# Side-chain swaps in a nanobody against a Sphingomonas DUF3833 protein

## The covered surface

The binder covers a mixed surface of strands and loops on a DUF3833 family protein from Sphingomonas, where phenylalanines and aliphatic side chains lie among charged and polar residues. The binder is a nanobody of 123 residues, numbered sequentially rather than by an antibody scheme. No affinity has been measured, and every structure and outcome described here is a prediction.

Target sequence: MRLAPAALGALVLAATPAAAAFNPVEFFRGRTHGEGTLKIIFQSTKTMSVDSEGSTEKDGTLLLKQVIHEPSKPPRVRYWRMRQTGSHSFAGTLTDAAGPVRVDVNGDEVRIRYTATNNLDFDQLLTPQGPDRVHNVMKIKRFGFTVAHYDEFIRKLD

Starting binder: EVQLVESGGRLVRTGGSLRLSCAASGFTLGNYLVGWFRQAPGKEREVVAAIIVSDGSTTHASFVKGRFTISRDNAKNTVYLQMNSLKPEDTAVYYCAAEDLVEFDIFPNLAYWGQGTQVTVSS

Computed backbone of the complex, before any changes:
Amino acid sequence: MRLAPAALGALVLAATPAAAAFNPVEFFRGRTHGEGTLKIIFQSTKTMSVDSEGSTEKDGTLLLKQVIHEPSKPPRVRYWRMRQTGSHSFAGTLTDAAGPVRVDVNGDEVRIRYTATNNLDFDQLLTPQGPDRVHNVMKIKRFGFTVAHYDEFIRKLD
Amino acid sequence: EVQLVESGGRLVRTGGSLRLSCAASGFTLGNYLVGWFRQAPGKEREVVAAIIVSDGSTTHASFVKGRFTISRDNAKNTVYLQMNSLKPEDTAVYYCAAEDLVEFDIFPNLAYWGQGTQVTVSS
């Protein structure tokens, strides 16, 4: 048991919401930075980074700009829109997606699945690692096979 | 010349069996992902089964439910689709496609496609 109970009281209040479900709309509000590795089958592992900037519109919709940095390629920009539609449900779109983005919540994990306009299937799982960090694990599928994995740690900057 | 050639499509009766072949020439399938697809009139092309040629691992669409089996013969540079217990709804043009996993990018793909082979299942 530590001394200085006044400081403990303030810290205890700040640390209490461990039971709250991870909310991607709130997490990605403002600036975030992700660093990760992309492994495509039969290729060497590549490093990538993602800078993101999210704003919340009056109706609660997150508009998230992602700037994706790949080695030896120009940066790419894509936009998410995501809105909470219930206590454990979300609806979203992505400029890279050819159809609907499916969002499934299981405890504090959020799974996002979509088919991109180049006909690759993306299956990503977001797992919170504290209030300002998220682990993103992504499987990329072609013809029903996982042909690439992306593993990323995302942190809030503000 | 680089080609994928499908063969073996024909008219068969309900309950019959058929083996389709997808032979590659001008390149070796060893580092390729090969898929069988089908397109019925008025419908979108759909994946039936796929194989990673280097290790032989496979996937099959749920609608074939163990009736179809994809396989390879590396010595013949050929991928097969064994189709058993055929139904009229299996009537379609069947295509194979091959994608080089060494050159794969999560953006533009360089898949090779065959010309297709007609399978007709009579009721």

At the start, target Phe143 and Phe145 meet the binder's CDRs, with binder Phe37 contributing from the framework. CDR1 and CDR3 touch the target loop from Ile41 to Gln43, and CDR3 also reaches target Lys73, Arg76, Asn118 and Arg142. Each round makes one swap in the template, meaning the best binder so far.

## Target Ile40 and the adjoining loop

Round 1 makes the CDR3 swap Phe104Leu, which ranks worse than the starting template and is dropped. Binder Phe104 lies against target Ile40, Leu120, Arg142 and Val147 and forms a backbone hydrogen bond to target Gln43. The leucine variant cannot be placed reliably on the target, so its contacts are unknown. The smaller side chain may cover too little of this largely nonpolar patch in this template.

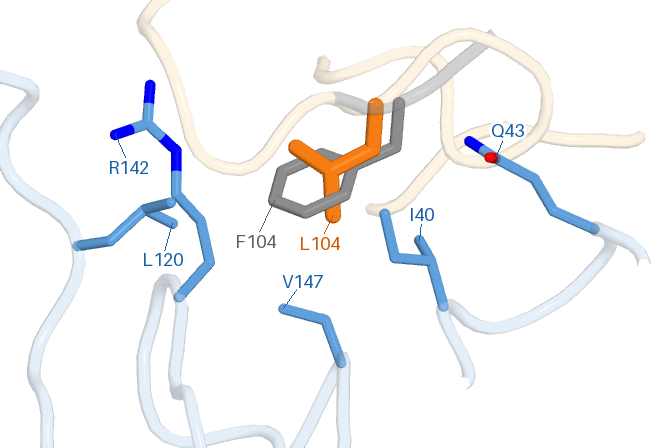
Phe104Leu is shown with the old side chain in gray, the new one in orange, and target Ile40, Gln43, Leu120, Arg142 and Val147 in blue. Each close-up shows one of several predicted models, with close polar atoms joined by dashes; some don't hold up in repeat predictions, and the text doesn't count them.

Asp55Leu, in CDR2, is predicted to be beneficial in round 2 and is carried forward. The aspartate has no lasting contact with the target, whereas leucine rests against target Phe42. Binder Ile52 also reaches that ring as binder Val102 leaves it, and binder Ser57 meets target Phe145. A nonpolar side chain is probably a better neighbor for the aromatic ring than a carboxylate, which is costly to remove from water.

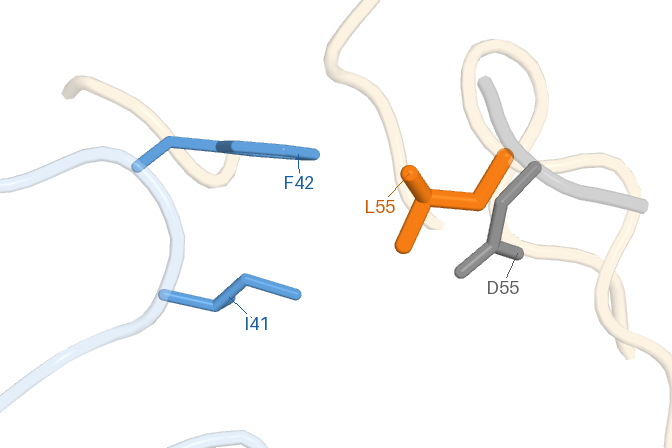
Asp55Leu is shown with target Ile41 and Phe42.

In round 3, the neighboring swap Ser54Arg is predicted to be neutral, and serine stays. Serine only grazes target Phe42, while the longer arginine lies against it. The added contact brings no evident gain, perhaps because restraining a flexible, charged side chain offsets it.

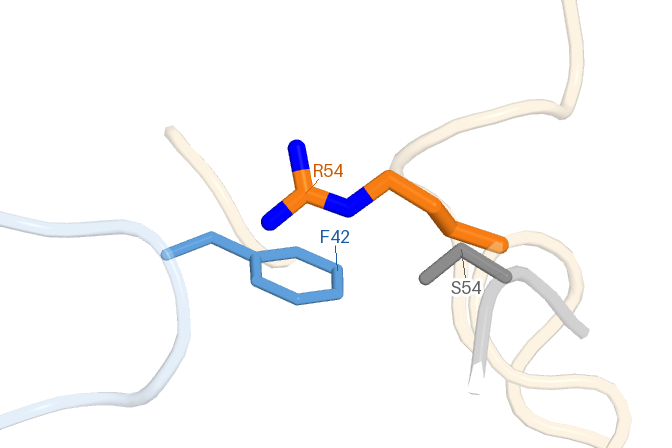
Ser54Arg is shown with target Phe42.

## Target Arg142 and Arg76

With Ala111Val in CDR3, the round 4 design is more likely to bind, by the model, and becomes the template. Alanine makes no consistent contact, and valine only brushes target Arg142. Elsewhere, binder Ile106 gains contact with target Leu120 and Phe122, while binder Phe107 meets target Asp96 and loses a backbone hydrogen bond to target Asn118. The branched side chain may therefore act mainly by adjusting how CDR3 sits.

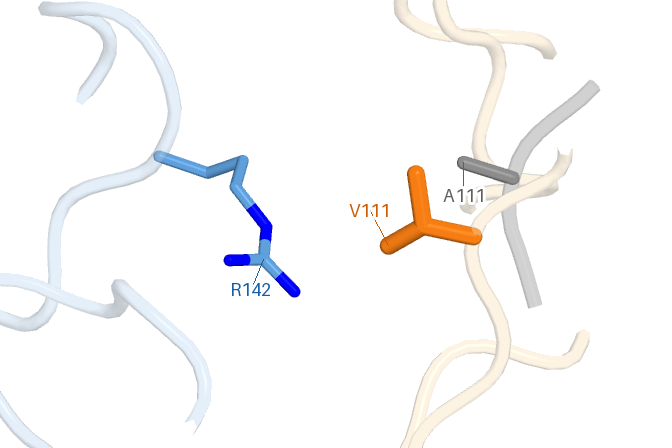
Ala111Val is shown with target Arg142.

Round 5 tests Glu99Trp in CDR3, and the predicted effect is strongly negative, so glutamate is retained. Binder Glu99 forms a salt bridge with target Arg142. Tryptophan lies against target Arg142 and Phe143 but offers no opposite charge, and binder Asn31 loses contact with target Phe42. Aromatic bulk appears to be a poor substitute for the charge pair.

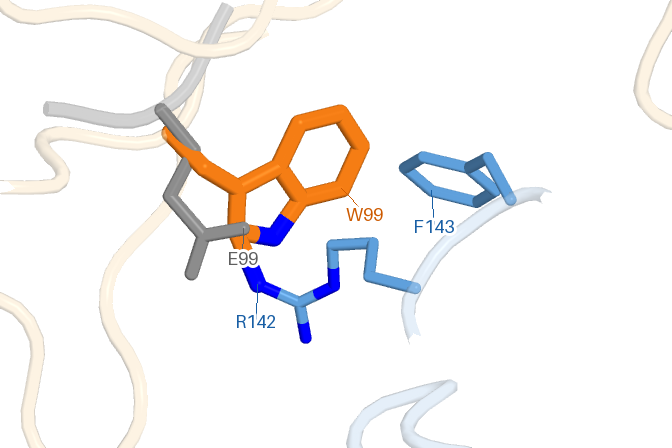
Glu99Trp is shown with target Arg142 and Phe143.

Pro108Glu, also in CDR3, ranks better in round 6 and joins the template. Proline has no steady partner on the target, but glutamate forms a salt bridge with target Arg76. Binder Phe107 shifts from target Asp96 to Ile68 and regains its backbone hydrogen bond to target Asn118, while binder Ile106 leaves target Leu120 and Phe122. The charge pair is a plausible cause, although removing proline also frees the backbone.

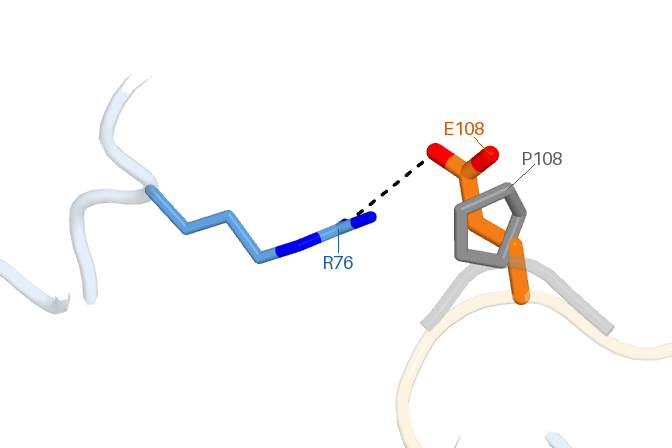
Pro108Glu is shown with target Arg76.

## The target loops at Phe42 and Asn118

Round 7 returns to CDR2 with Leu55Ile, which ranks about level with the template and is not adopted. Both isomers contact target Phe42. Taken with round 2, this suggests that nonpolar character matters more at binder position 55 than exact shape.

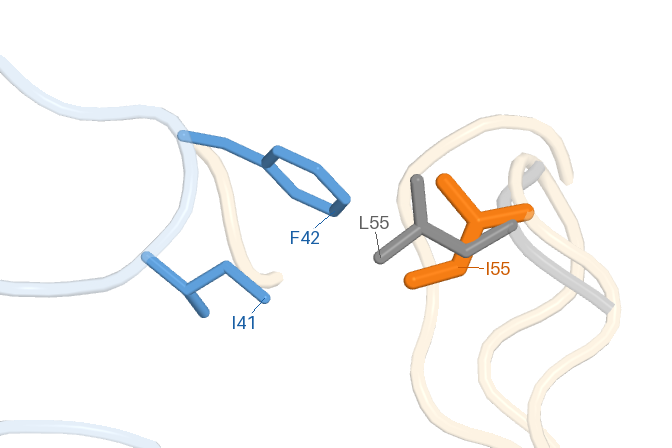
Leu55Ile is shown with target Ile41 and Phe42.

The round 8 variant, Leu101Asp in CDR3, is expected to be a much weaker binder and is set aside. Binder Leu101 nestles against target Ile41, Phe42 and Val147, with a backbone hydrogen bond to target Gln43. No dependable arrangement of the complex emerges with aspartate. A short, charged side chain would presumably give up the nonpolar contact and be poorly hydrated among these residues.

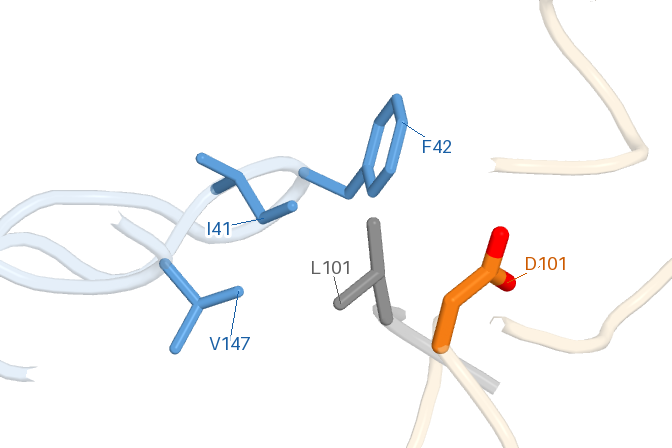
Leu101Asp is shown with target Ile41, Phe42 and Val147.

For the CDR3 swap Asn109Val in round 9, the predicted effect is negligible, and the template is unchanged. Asparagine both touches target Asn118 and hydrogen bonds to it. Valine keeps the contact without the bond and also reaches target Leu120, while binder Ala97 and Leu101 part from target Phe143 and Val147, respectively. These gains and losses may roughly cancel.

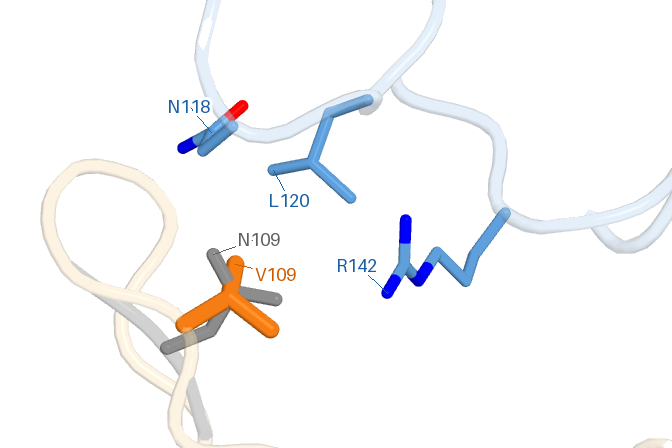
Asn109Val is shown with target Asn118, Leu120 and Arg142.

In round 10, Leu101Ile is predicted to be strongly deleterious, so leucine remains. Isoleucine still contacts target Ile41, Phe42 and Val147, but the backbone hydrogen bond to target Gln43 disappears. Binder Asn31 also leaves target Phe42, and binder Glu108 loses its salt bridge with target Arg76. Branching close to the backbone may disturb the course of CDR3. The same exchange is tolerated at binder position 55, so whether a swap is conservative depends on its site.

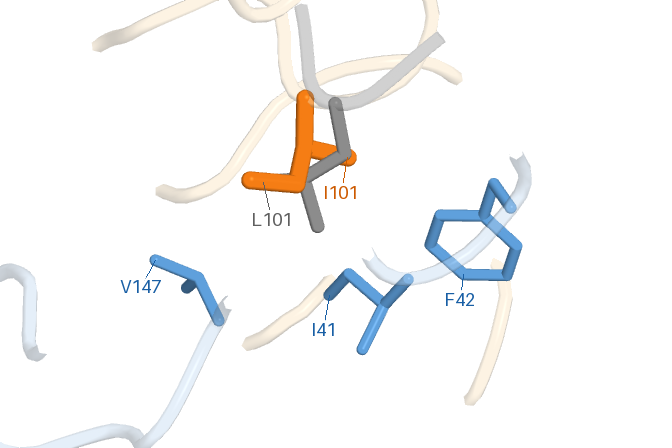
Leu101Ile is shown with target Ile41, Phe42 and Val147.

Leu110Asn in CDR3 has a positive predicted effect in round 11 and is kept. Leucine has no persistent contact with the target, and asparagine only skims target Arg142. Nearby, binder Glu108 gains backbone hydrogen bonds to target Asn118 and Arg142, and binder Asn109 bonds to the backbone of target Asn118. Binder Ala50 loosens from target Phe143 and Phe145, and binder Glu99 fits less closely against target Arg142 while keeping its salt bridge. The benefit seems indirect, arising from the neighbors' hydrogen bonds.

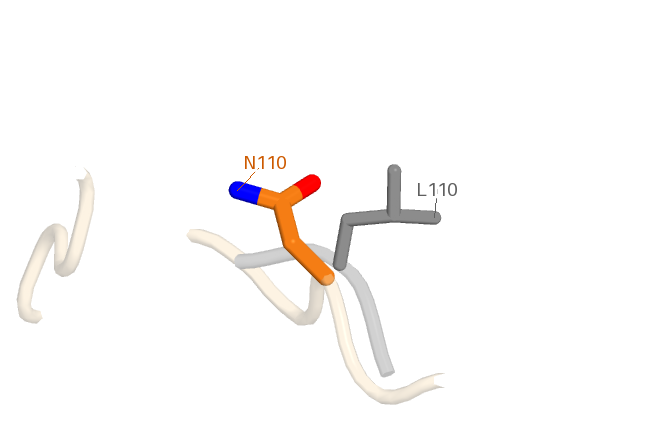
Leu110Asn is shown with no target residue near enough to be drawn.

Round 12 introduces Asn109Phe, which is less likely to bind, by the model, and is discarded. The ring contacts target Asn118, Leu120 and Arg142 but cannot reproduce asparagine's hydrogen bond to the target backbone. Among several other shifts in both directions, binder Glu108 loses its bond to target Asn118. Since valine is tolerated in the earlier template, the cost may come from the ring's bulk or from disrupting the bonds gained in round 11.

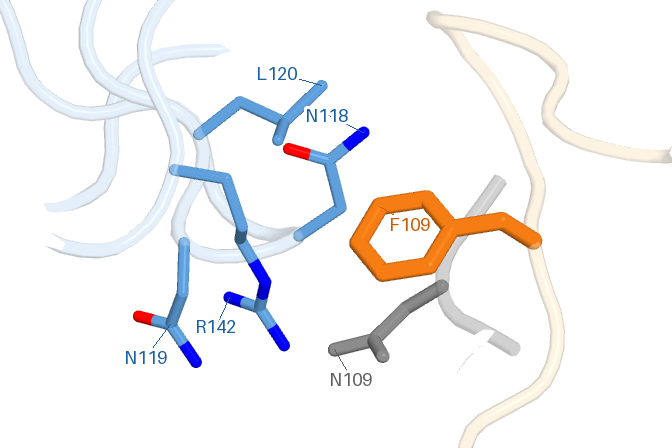
Asn109Phe is shown with target Asn118, Asn119, Leu120 and Arg142.

## Around target Gln43 and Phe143

Phe104Leu, applied to the current template in round 13, is predicted to be neutral, and phenylalanine stays. Leucine preserves the contacts with target Ile40 and Val147 and the backbone hydrogen bond to target Gln43, but loses target Leu120. Binder Ile106 picks up target Ile40 and Leu120, and binder Ala50 regains target Phe145. The contrast with round 1 suggests that a CDR3 with more support elsewhere can compensate for the smaller side chain.

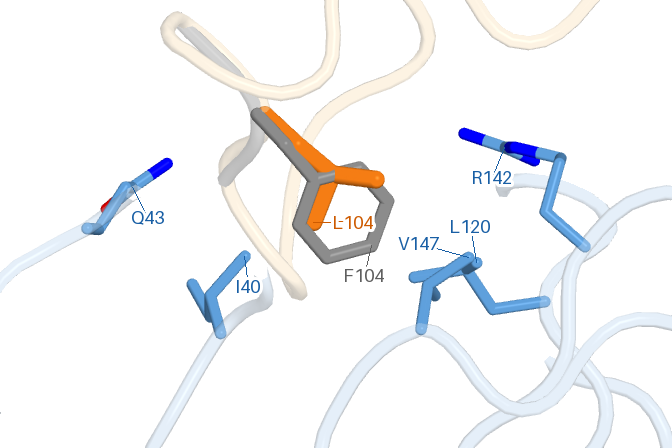
Phe104Leu is shown with target Ile40, Gln43, Leu120, Arg142 and Val147.

In round 14, Val102Arg in CDR3 leaves the ranking essentially unchanged and is not carried forward. Both residues form a backbone hydrogen bond to target Gln43. An interaction made through the main chain probably explains why such different side chains serve about equally.

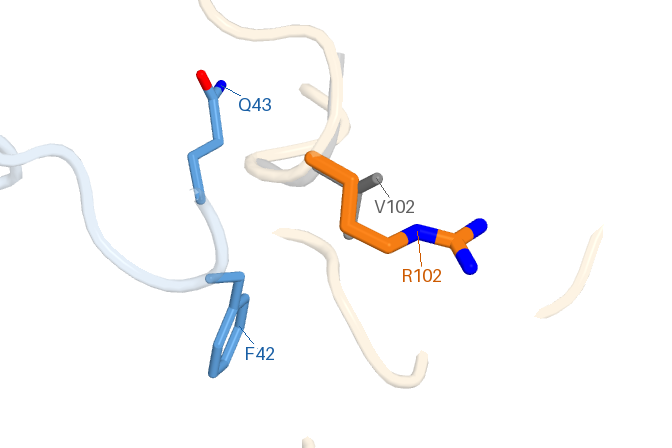
Val102Arg is shown with target Phe42 and Gln43.

The CDR2 swap Ala50Phe ranks worse in round 15, and the template keeps alanine. Alanine lies just within reach of target Phe143 and Phe145. The new ring contacts target Phe143, but binder Val47 and Ala97 lose that residue, and binder Glu108 loses its backbone hydrogen bond to target Asn118. Binder Thr59 and Phe104 gain contacts, apparently without making up the difference. The larger side chain may push target Phe143 out of its seat.

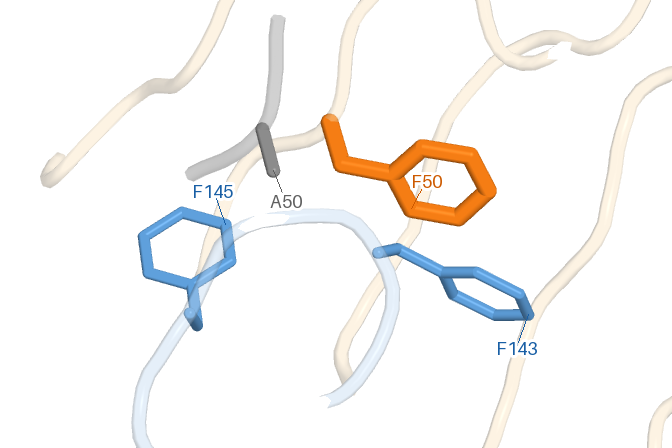
Ala50Phe is shown with target Phe143 and Phe145.

## The whole interface

The best design is the round 11 template, Asp55Leu/Pro108Glu/Leu110Asn/Ala111Val. It ranks far better than the start, and its interface is predicted with confidence.

Final binder: EVQLVESGGRLVRTGGSLRLSCAASGFTLGNYLVGWFRQAPGKEREVVAAIIVSLGSTTHASFVKGRFTISRDNAKNTVYLQMNSLKPEDTAVYYCAAEDLVEFDIFENNVYWGQGTQVTVSS

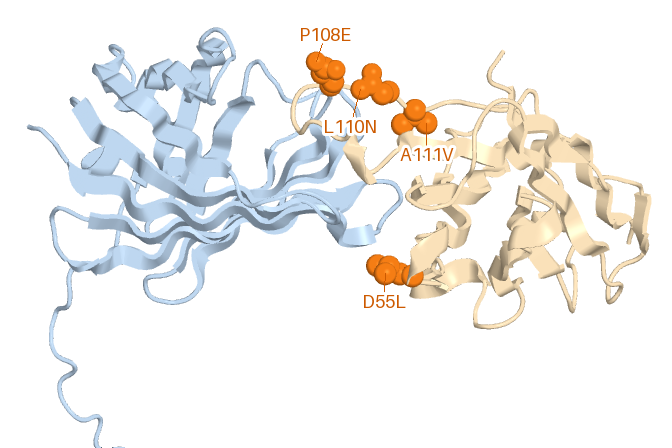
The whole final complex is shown with the target in pale blue, the binder in pale orange, and the side chains that differ from the start as orange spheres.

The predictions favor nonpolar cover for the target's Phe42 loop, with leucine specifically at binder position 101 and leucine or isoleucine at 55. Over target Ile40 and Val147, phenylalanine is the safer choice at binder position 104, since leucine matches it only in the later template. Target Phe143 sits among binder Leu33, Phe37, Val47 and Ala97, where a small residue at binder position 50 appears to leave it room.

On the polar side, the predictions favor binder Glu99 opposite target Arg142, together with binder Glu108, Asn109, Asn110 and Val111 near target Asn118 and Arg142. In the best design, binder Glu108 engages through backbone hydrogen bonds rather than its earlier salt bridge, so loop shape may matter there as much as charge. Binder positions 54 and 102 accept arginine without gain. The swaps predicted to cost most are aspartate or isoleucine at binder position 101 and tryptophan at 99, and phenylalanine at 50 or 109 is also disfavored.